# Minibinder variants against an archaeal alkyl sulfatase C-terminal domain-containing protein

The target was the alkyl sulfatase C-terminal domain-containing protein from a Euryarchaeota archaeon, possibly represented by a single domain.

Target sequence: MEIGEELRRTIEKFVGEVNNNERVQKLIRKWSSVVNIWGRDIDEGYILEVQNGKVISVRKAASKDDATVKVIGDTATLIRMFNGKEKIAHLYLDGVIETYGSERDQIVLDAIARLLWS

Starting minibinder: MSKVETILEKAEEAEKIQLESIKEIEKLGNKELLKEAKYLYKPFKKRVKRAVKKLSENEGNSPEIIFDYRTQLIRIENYAKVFRWMVVQAKLFQ

Here is the predicted structure of the unmutated complex.
């Protein structure tokens, strides 16, 4: 399987988990955002469109800058992270990934991961 | 102000934020976030000491030294940022 396709499938699985997890949904019911998950080693990424807590669309990003809220890293790292094998905050502290966007959106992204996998 | 003095000043500010955050997380009663915050805080002073030592031993303003200096400042700031994230999350998870 091509690593870009593995990233896409990982993100689709993550989206399903977000949309169907009661604790996450309670937390993010009023949160709307557009998030680019960008694999910098392959120059490919996926846009999550979130409306009122639901991820309503996953589409291929046109570029690294196709959304203001971004999570950027090597594709293999992003696959592990979005499968719950690595913590966003720890990867961010170590400089392994970069996160961009409002502080609120970055806090919410990390909080979603904590509720799904801790 | 020297690079070393700036690192030490920023580290003091960041350490204060980390310790205050740990106290607030404990007060909010989130045991998992408290455990993580203490774990992340534990190596902080040692990492600062190593950054200061490296800067003290490598005087100058070559692009490499300036890059290393800025990298250390960003990491110190990120420590404070991540601890503030955890305080907000502890409030949200109540």
């Amino acid at each position: 399987m091509e690593i870009g396709e593995e990233l896409r499938r990982t993100i689709e699985k993550f989206v399903g988990e977000v949309n169907n997890n009661e604790r996450v949904q309670k937390l993010i019911r009023k949160w709307s955002s557009v998030v680019n998950i960008w694999g910098r080693d392959i120059d490919e990424g996926y846009i999550l469109e979130v409306q009122n807590g639901k991820v309503i669309s996953v589409r291929k990003a046109a570029s690294k800058d196709d959304a203001t809220v971004k999570v950027i890293g090597d594709t293999a790292t992003l696959i592990r992270m979005f499968n719950g094998k690595e913590k966003i905050a720890h990867l961010y502290l170590d400089g392994v990934i970069e996160t961009y966007g409002s502080e609120r959106d970055q806090i919410v992204l990390d909080a979603i991961a904590r509720l799904l996998w801790s | 102000m020297s690079k070393v003095e700036t690192i030490l000043e920023k580290a003091e500010e960041a350490e204060k934020i980390q310790l205050e955050s740990i106290k607030e997380i404990e007060k909010l009663g989130n045991k998992e976030l408290l455990k993580e915050a203490k774990y992340l805080y534990k190596p902080f002073k040692k990492r600062v000491k190593r950054a200061v030592k490296k800067l003290s031993e490598n005087e100058g303003n070559s692009p490499e030294i300036i890059f290393d200096y800025r990298t250390q400042l960003i990491r110190i700031e990120n420590y404070a940022k991540v601890f503030r994230w955890m305080v907000v999350q502890a409030k949200l998870f109540q």

All structures and effects on binding described here were computed, and none was measured.

## Helix 3 and the contacts around target R114

The first variant combined Y79M and M86F in binder helix 3, and the modelled interface improved over the starting design. M79 lay against target L93, as the tyrosine had. F86 kept the methionine's contact with target R114 and also reached target A89, so the broad ring may have filled that space more fully, although its effect could not be separated from that of M79. Elsewhere, binder W85 also met target A89, and the salt bridge to target D94 passed from binder R47 to R75. This variant became the reference, the design on which further substitutions were made and against which they were judged.

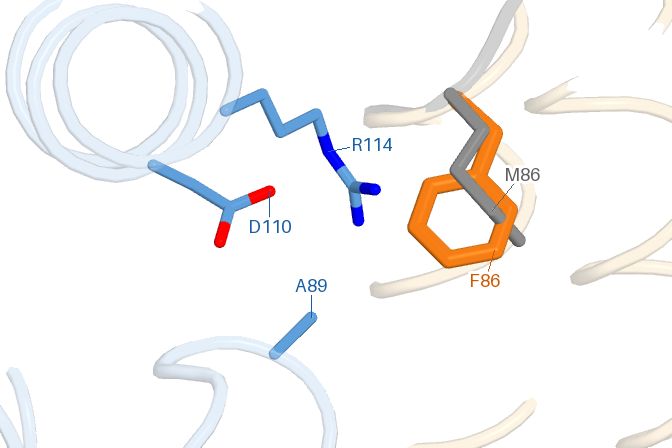
M86F near target A89, D110 and R114, with the old side chain in gray, the new one in orange and target residues in blue. These views use one predicted model apiece and draw its polar contacts as dashes; the text counts only contacts that most of the models share.

Q89T with F93Y was predicted to weaken binding. Binder Q89 had hydrogen-bonded to target D110, R114 and the backbone of I107, whereas the shorter threonine only touched target A111. Y93 stayed against target L27, A111 and L115 and added a hydrogen bond to the A111 backbone, but lost contact with R114. Binder F86 also parted from target R114, and binder L92 from target L27. Losing the glutamine's polar network was a plausible cause, though the tyrosine may have contributed. Neither substitution was kept.

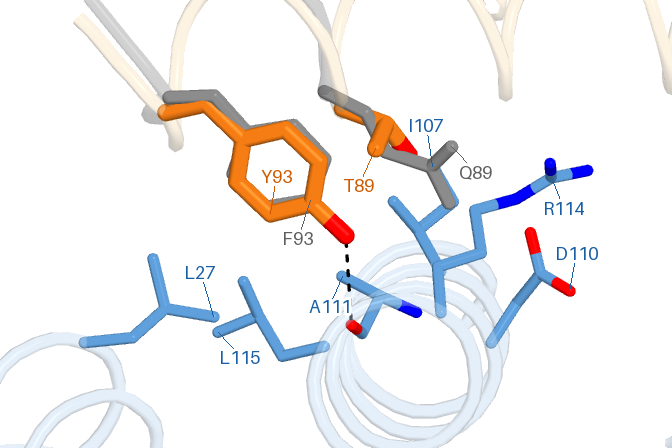
F93Y and Q89T with target L27, I107, D110, A111, R114 and L115.

With E36Q, Q89W and F93N, the modelled interface deteriorated sharply. The binder could not be placed reliably, so only the old contacts offered clues. Binder E36 had formed a salt bridge with target R114, which neutral glutamine could not reproduce. Tryptophan put a bulky ring where Q89 had made its hydrogen bonds, and asparagine put a small polar group where F93 had covered target L27, A111 and L115. Any of these could have been costly, and the reference stayed as it was.

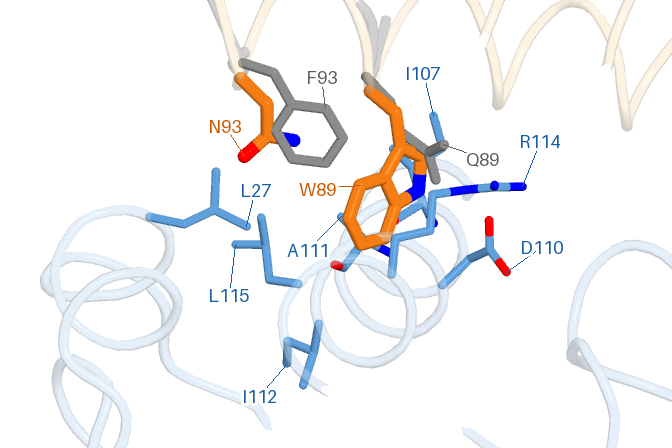
Q89W and F93N, overlaid on the reference pose, with target L27, I107, D110, A111, R114 and L115.

E36R and N78D together were predicted to weaken binding greatly, and were discarded. No dependable pose emerged. Arginine reversed the charge of a binder residue that had paired with target R114 and hydrogen-bonded to target H90, making repulsion likely. Binder N78 had hydrogen-bonded to both the side chain and backbone of target Y92. Aspartate has a similar shape but is charged and lacks the amide's hydrogen-bond donor, which may have added to the damage.

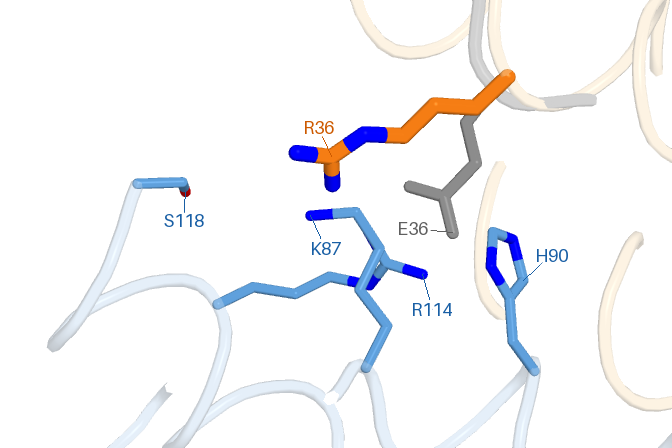
E36R beside target K87, H90, R114 and S118.

The variant carrying E36D, W85R and F86M improved the modelled interface. D36 preserved the hydrogen bond to target H90 and the salt bridge to R114, and additionally touched K87. R85 gave up the tryptophan's contacts with target A89, Y92 and D110, but stayed against Q106 and I107 and formed a salt bridge with E103. Arginine plausibly suited this site because its long stem can cover nonpolar surface while its tip meets an acid. The restored M86 touched only target R114, and binder K81 lost contact with target Y92. No substitution could be credited alone, and all three entered the reference.

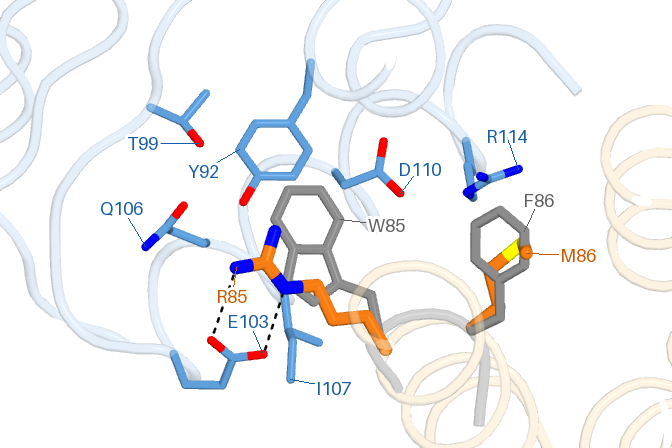
W85R and F86M among target Y92, E103, Q106, I107, D110 and R114.

## The surface from target H90 to I107

P43R with Y69F left the modelled interface essentially unchanged. Binder P43 had made no lasting target contact, while R43 formed a salt bridge with target D94. Binder R47 also paired with that aspartate, but R75 stopped doing so, and M86 slipped away from target R114. Exchanging partners around a single acid may have brought little net benefit. Position 69 stayed out of the interface with either ring, and the variant was not adopted.

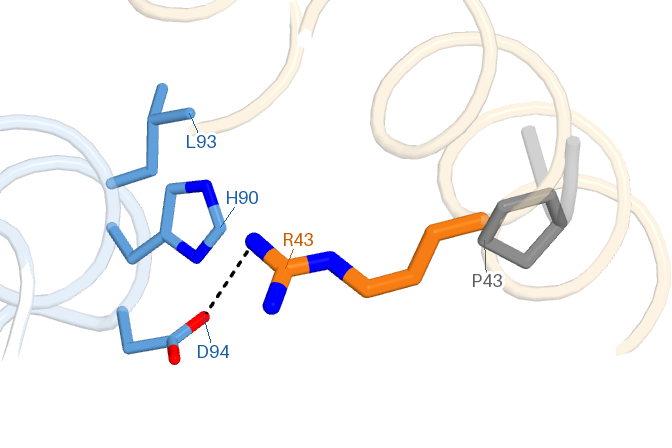
P43R near target H90, L93 and D94.

For Y39K, R47I and F93Y, the prediction was much weaker binding. The complex was too uncertain for new contacts to be read. Binder Y39 had rested on target H90, and lysine replaced that flat ring with a flexible positive group near a basic part of the target. Binder R47 had only grazed target D94 in this reference, though isoleucine ruled out any salt bridge. Y93 added a hydroxyl to a largely nonpolar contact. The blame could not be divided among them, and the reference was retained.

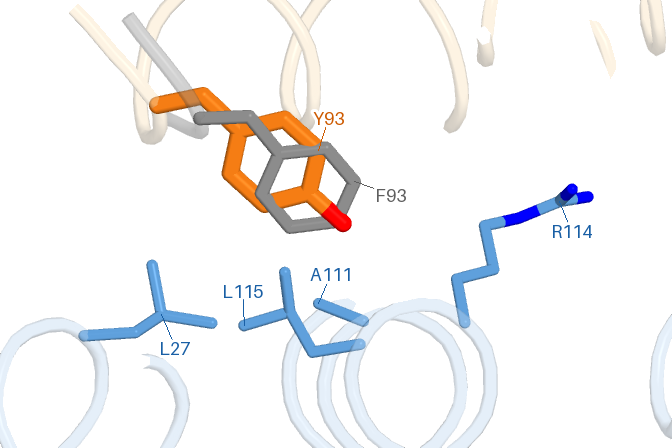
F93Y with target L27, A111, R114 and L115.

Introducing N78L, R85H and V88M made the modelled interface deteriorate severely, so none was carried forward. Without a trustworthy pose, the reasons remained inferences. Leucine could not supply binder N78's hydrogen bond to target Y92. Histidine, shorter than arginine and mostly neutral, was a poor candidate to maintain R85's salt bridge with target E103. Methionine may also have crowded target I107, where the compact binder V88 had sat.

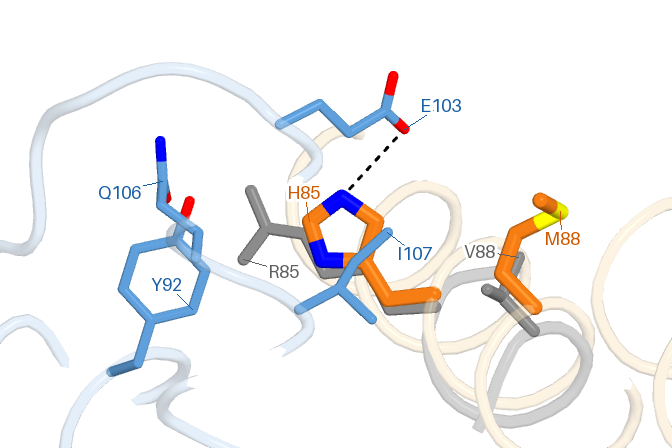
R85H and V88M beside target Y92, E103, Q106 and I107.

L40Q, M86H and L92F were together expected to weaken binding substantially, and were set aside. The model found no convincing arrangement of the two chains. Binder L40 had nestled against target H90 and L93, and M86 against target R114, so both substitutions put polar groups in place of hydrophobic ones. Phenylalanine kept binder position 92 hydrophobic but changed its size and shape next to target L27, possibly spoiling the fit.

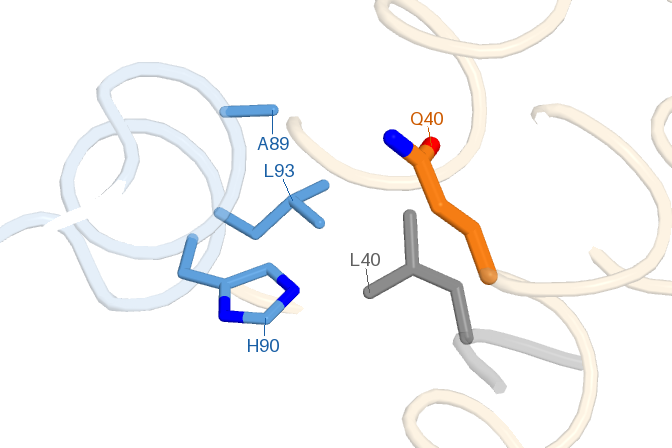
L40Q near target A89, H90 and L93.

## The binder's N-terminus and the contact face of helix 3

M1P and F83H made no appreciable difference to predicted binding. Neither the binder's first residue nor position 83 in helix 3 held a steady target contact before or after substitution. Binder M86 lost its contact with target R114, suggesting that this particular contact mattered little. The reference did not change.

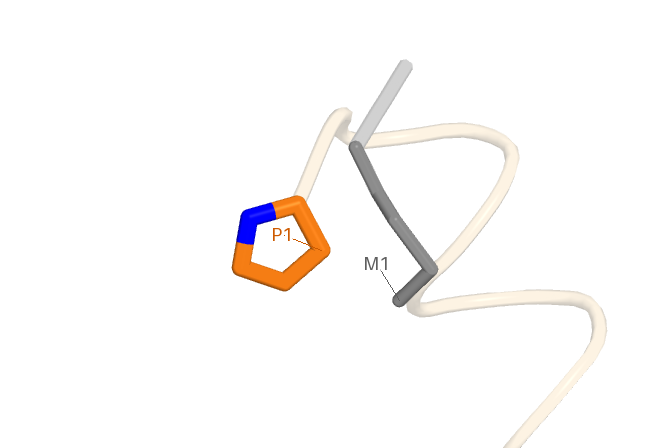
M1P, with no target residue close enough to be shown.

When N78Y, M86E and F93M were combined, the modelled interface deteriorated markedly. No reliable pose was obtained. Tyrosine was much larger than the asparagine that had hydrogen-bonded to target Y92, and methionine lacked the rigid ring that binder F93 had laid across target L27, A111, R114 and L115. Glutamate at binder position 86 could in principle have paired with target R114, but burying its charge near target D110 might have been unfavorable. The variant was dropped.

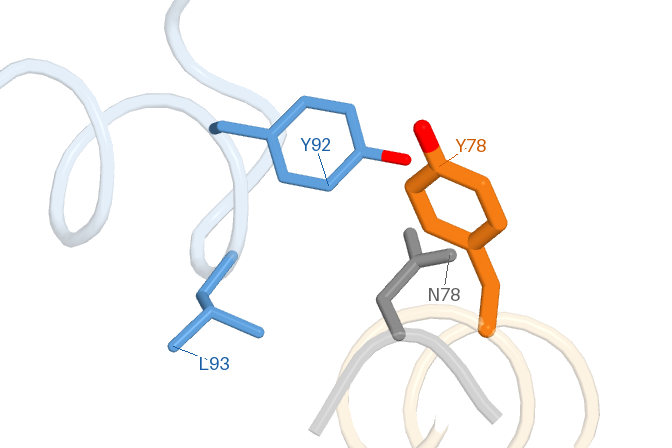
N78Y, superimposed on the reference pose, with target Y92 and L93.

Q89S, L92A and F93Y were predicted to weaken binding by a wide margin, and the reference again stood. The binder's placement was unresolved. Serine was probably too short to reproduce Q89's hydrogen bonds to target I107, D110 and R114, as threonine had been. Alanine also removed most of the binder side chain that had touched target L27. F93Y had now appeared in several poorer variants, but always with other substitutions, so its own cost remained unknown.

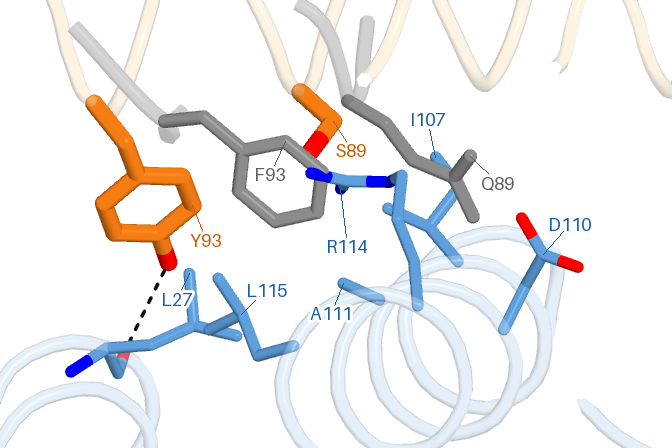
F93Y and Q89S among target L27, I107, D110, A111, R114 and L115.

## The interface rim and helix 1

With M1P and E32N, the modelled interface held about level. Binder position 1 remained free of steady contacts, and N32 brushed target S118 as lightly as the glutamate had. The negative charge at this edge position therefore appeared dispensable. Neither substitution was retained.

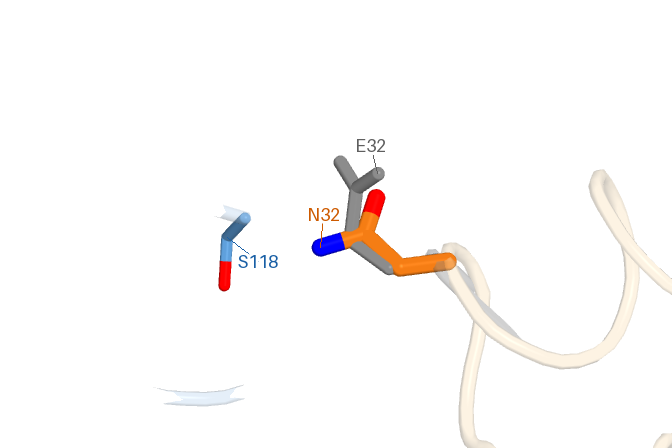
E32N next to target S118.

Pairing E13K with P43R had little effect on predicted binding. Position 13 in binder helix 1 made no persistent target contact with either charge. R43 repeated its earlier pattern: it and binder R47 formed salt bridges with target D94, while binder R75 lost its bridge and M86 lost contact with target R114. An added salt bridge once more brought no clear gain, and the reference was kept.

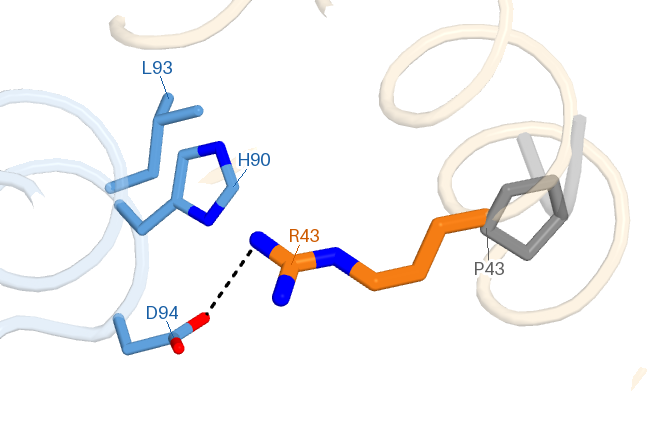
P43R with target H90, L93 and D94.

P43R, D68Y and M79Y in combination were predicted to strengthen binding. Binder R43 and R47 again displaced R75 as salt-bridge partners of target D94. The restored Y79 lay on target L93, as methionine had, and Y68, like the aspartate before it, made no steady target contact. Binder M86 lost contact with target R114, and R85 packed less against target E103 while keeping its salt bridge. Because P43R had twice been neutral in other company, the gain probably involved one or both tyrosines, perhaps together with R43, but the contacts did not explain it. This variant became the reference.

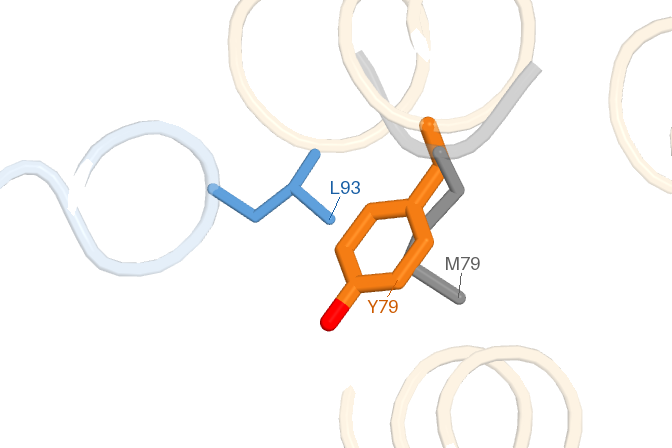
M79Y against target L93.

L8K, E12K and D36E left predicted binding about where it was, and were not carried forward. The two helix 1 positions lay outside the interface. Binder E36 lost the aspartate's contact with target K87 but kept the hydrogen bond to H90 and the salt bridge to R114. Either acid thus seemed adequate, which suggested that E36D had not been the main source of the earlier improvement.

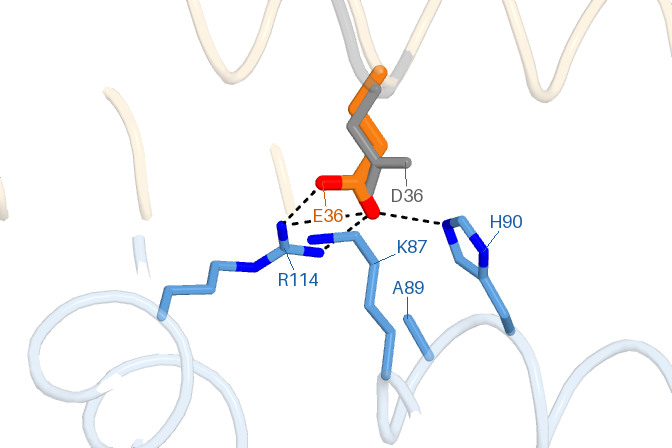
D36E near target K87, A89, H90 and R114.

After L19K, Y69F and L73S, the modelled interface neither improved nor deteriorated noticeably. None of these binder positions had a stable target contact with the old or new residue, which probably explained the tolerance. The reference was unchanged.

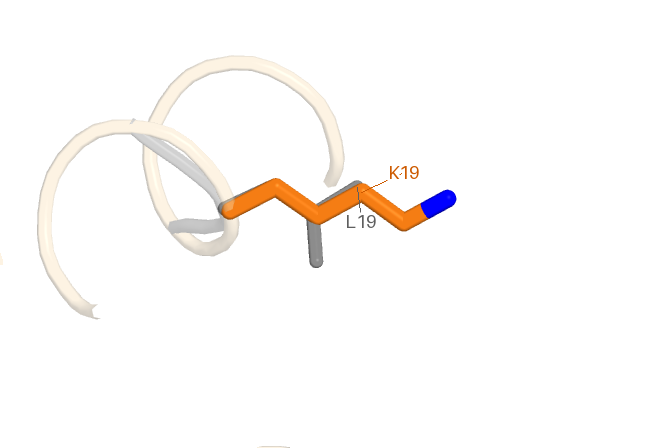
L19K, with no target residue near enough to be drawn.

## The interface as a whole

The best design was the reference produced by P43R, D68Y and M79Y. Its complex was confidently modelled, and it was predicted to bind far more strongly than the starting design. Positions 79 and 86 had returned to their original residues, leaving E36D, P43R, D68Y and W85R as the net differences.

Final minibinder: MSKVETILEKAEEAEKIQLESIKEIEKLGNKELLKDAKYLYKRFKKRVKRAVKKLSENEGNSPEIIFYYRTQLIRIENYAKVFRRMVVQAKLFQ

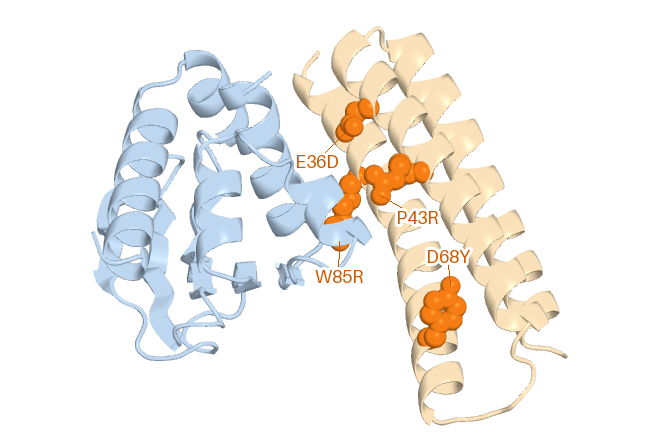
The whole final complex, with the target in pale blue, the binder in pale orange and side chains that differ from the start as orange spheres.

The predictions favored a binder that covered the target's nonpolar surface with helices 2 and 3 and matched the charges around it. Binder L40, Y79 and V82 covered target L93, Y39 rested on target H90, and V88 met target I107. Binder L92 and F93 lay against target L27, with F93 extending to A111, R114 and L115. Hydrophobic side chains of about these sizes were preferred, with methionine also accommodated at position 79, and methionine or phenylalanine at 86.

Among polar contacts, the models favored asparagine at binder position 78 for target Y92, and glutamine at 89 for target D110, R114 and the I107 backbone. They also favored either acid at binder position 36 for target H90 and R114, and arginine at 85 for target E103. Binder R43 and R47 complemented target D94, although adding R43 did not appear sufficient for a gain.

The changes to avoid, on these predictions, were removing or reversing the negative charge at binder position 36, replacing N78, Q89 or F93, resizing L92, and putting polar groups into hydrophobic contacts such as that of L40. Each caution rested on variants with several substitutions, so individual costs remained uncertain. The substitutions tried at the N-terminus and in helix 1 were tolerated but offered no predicted advantage.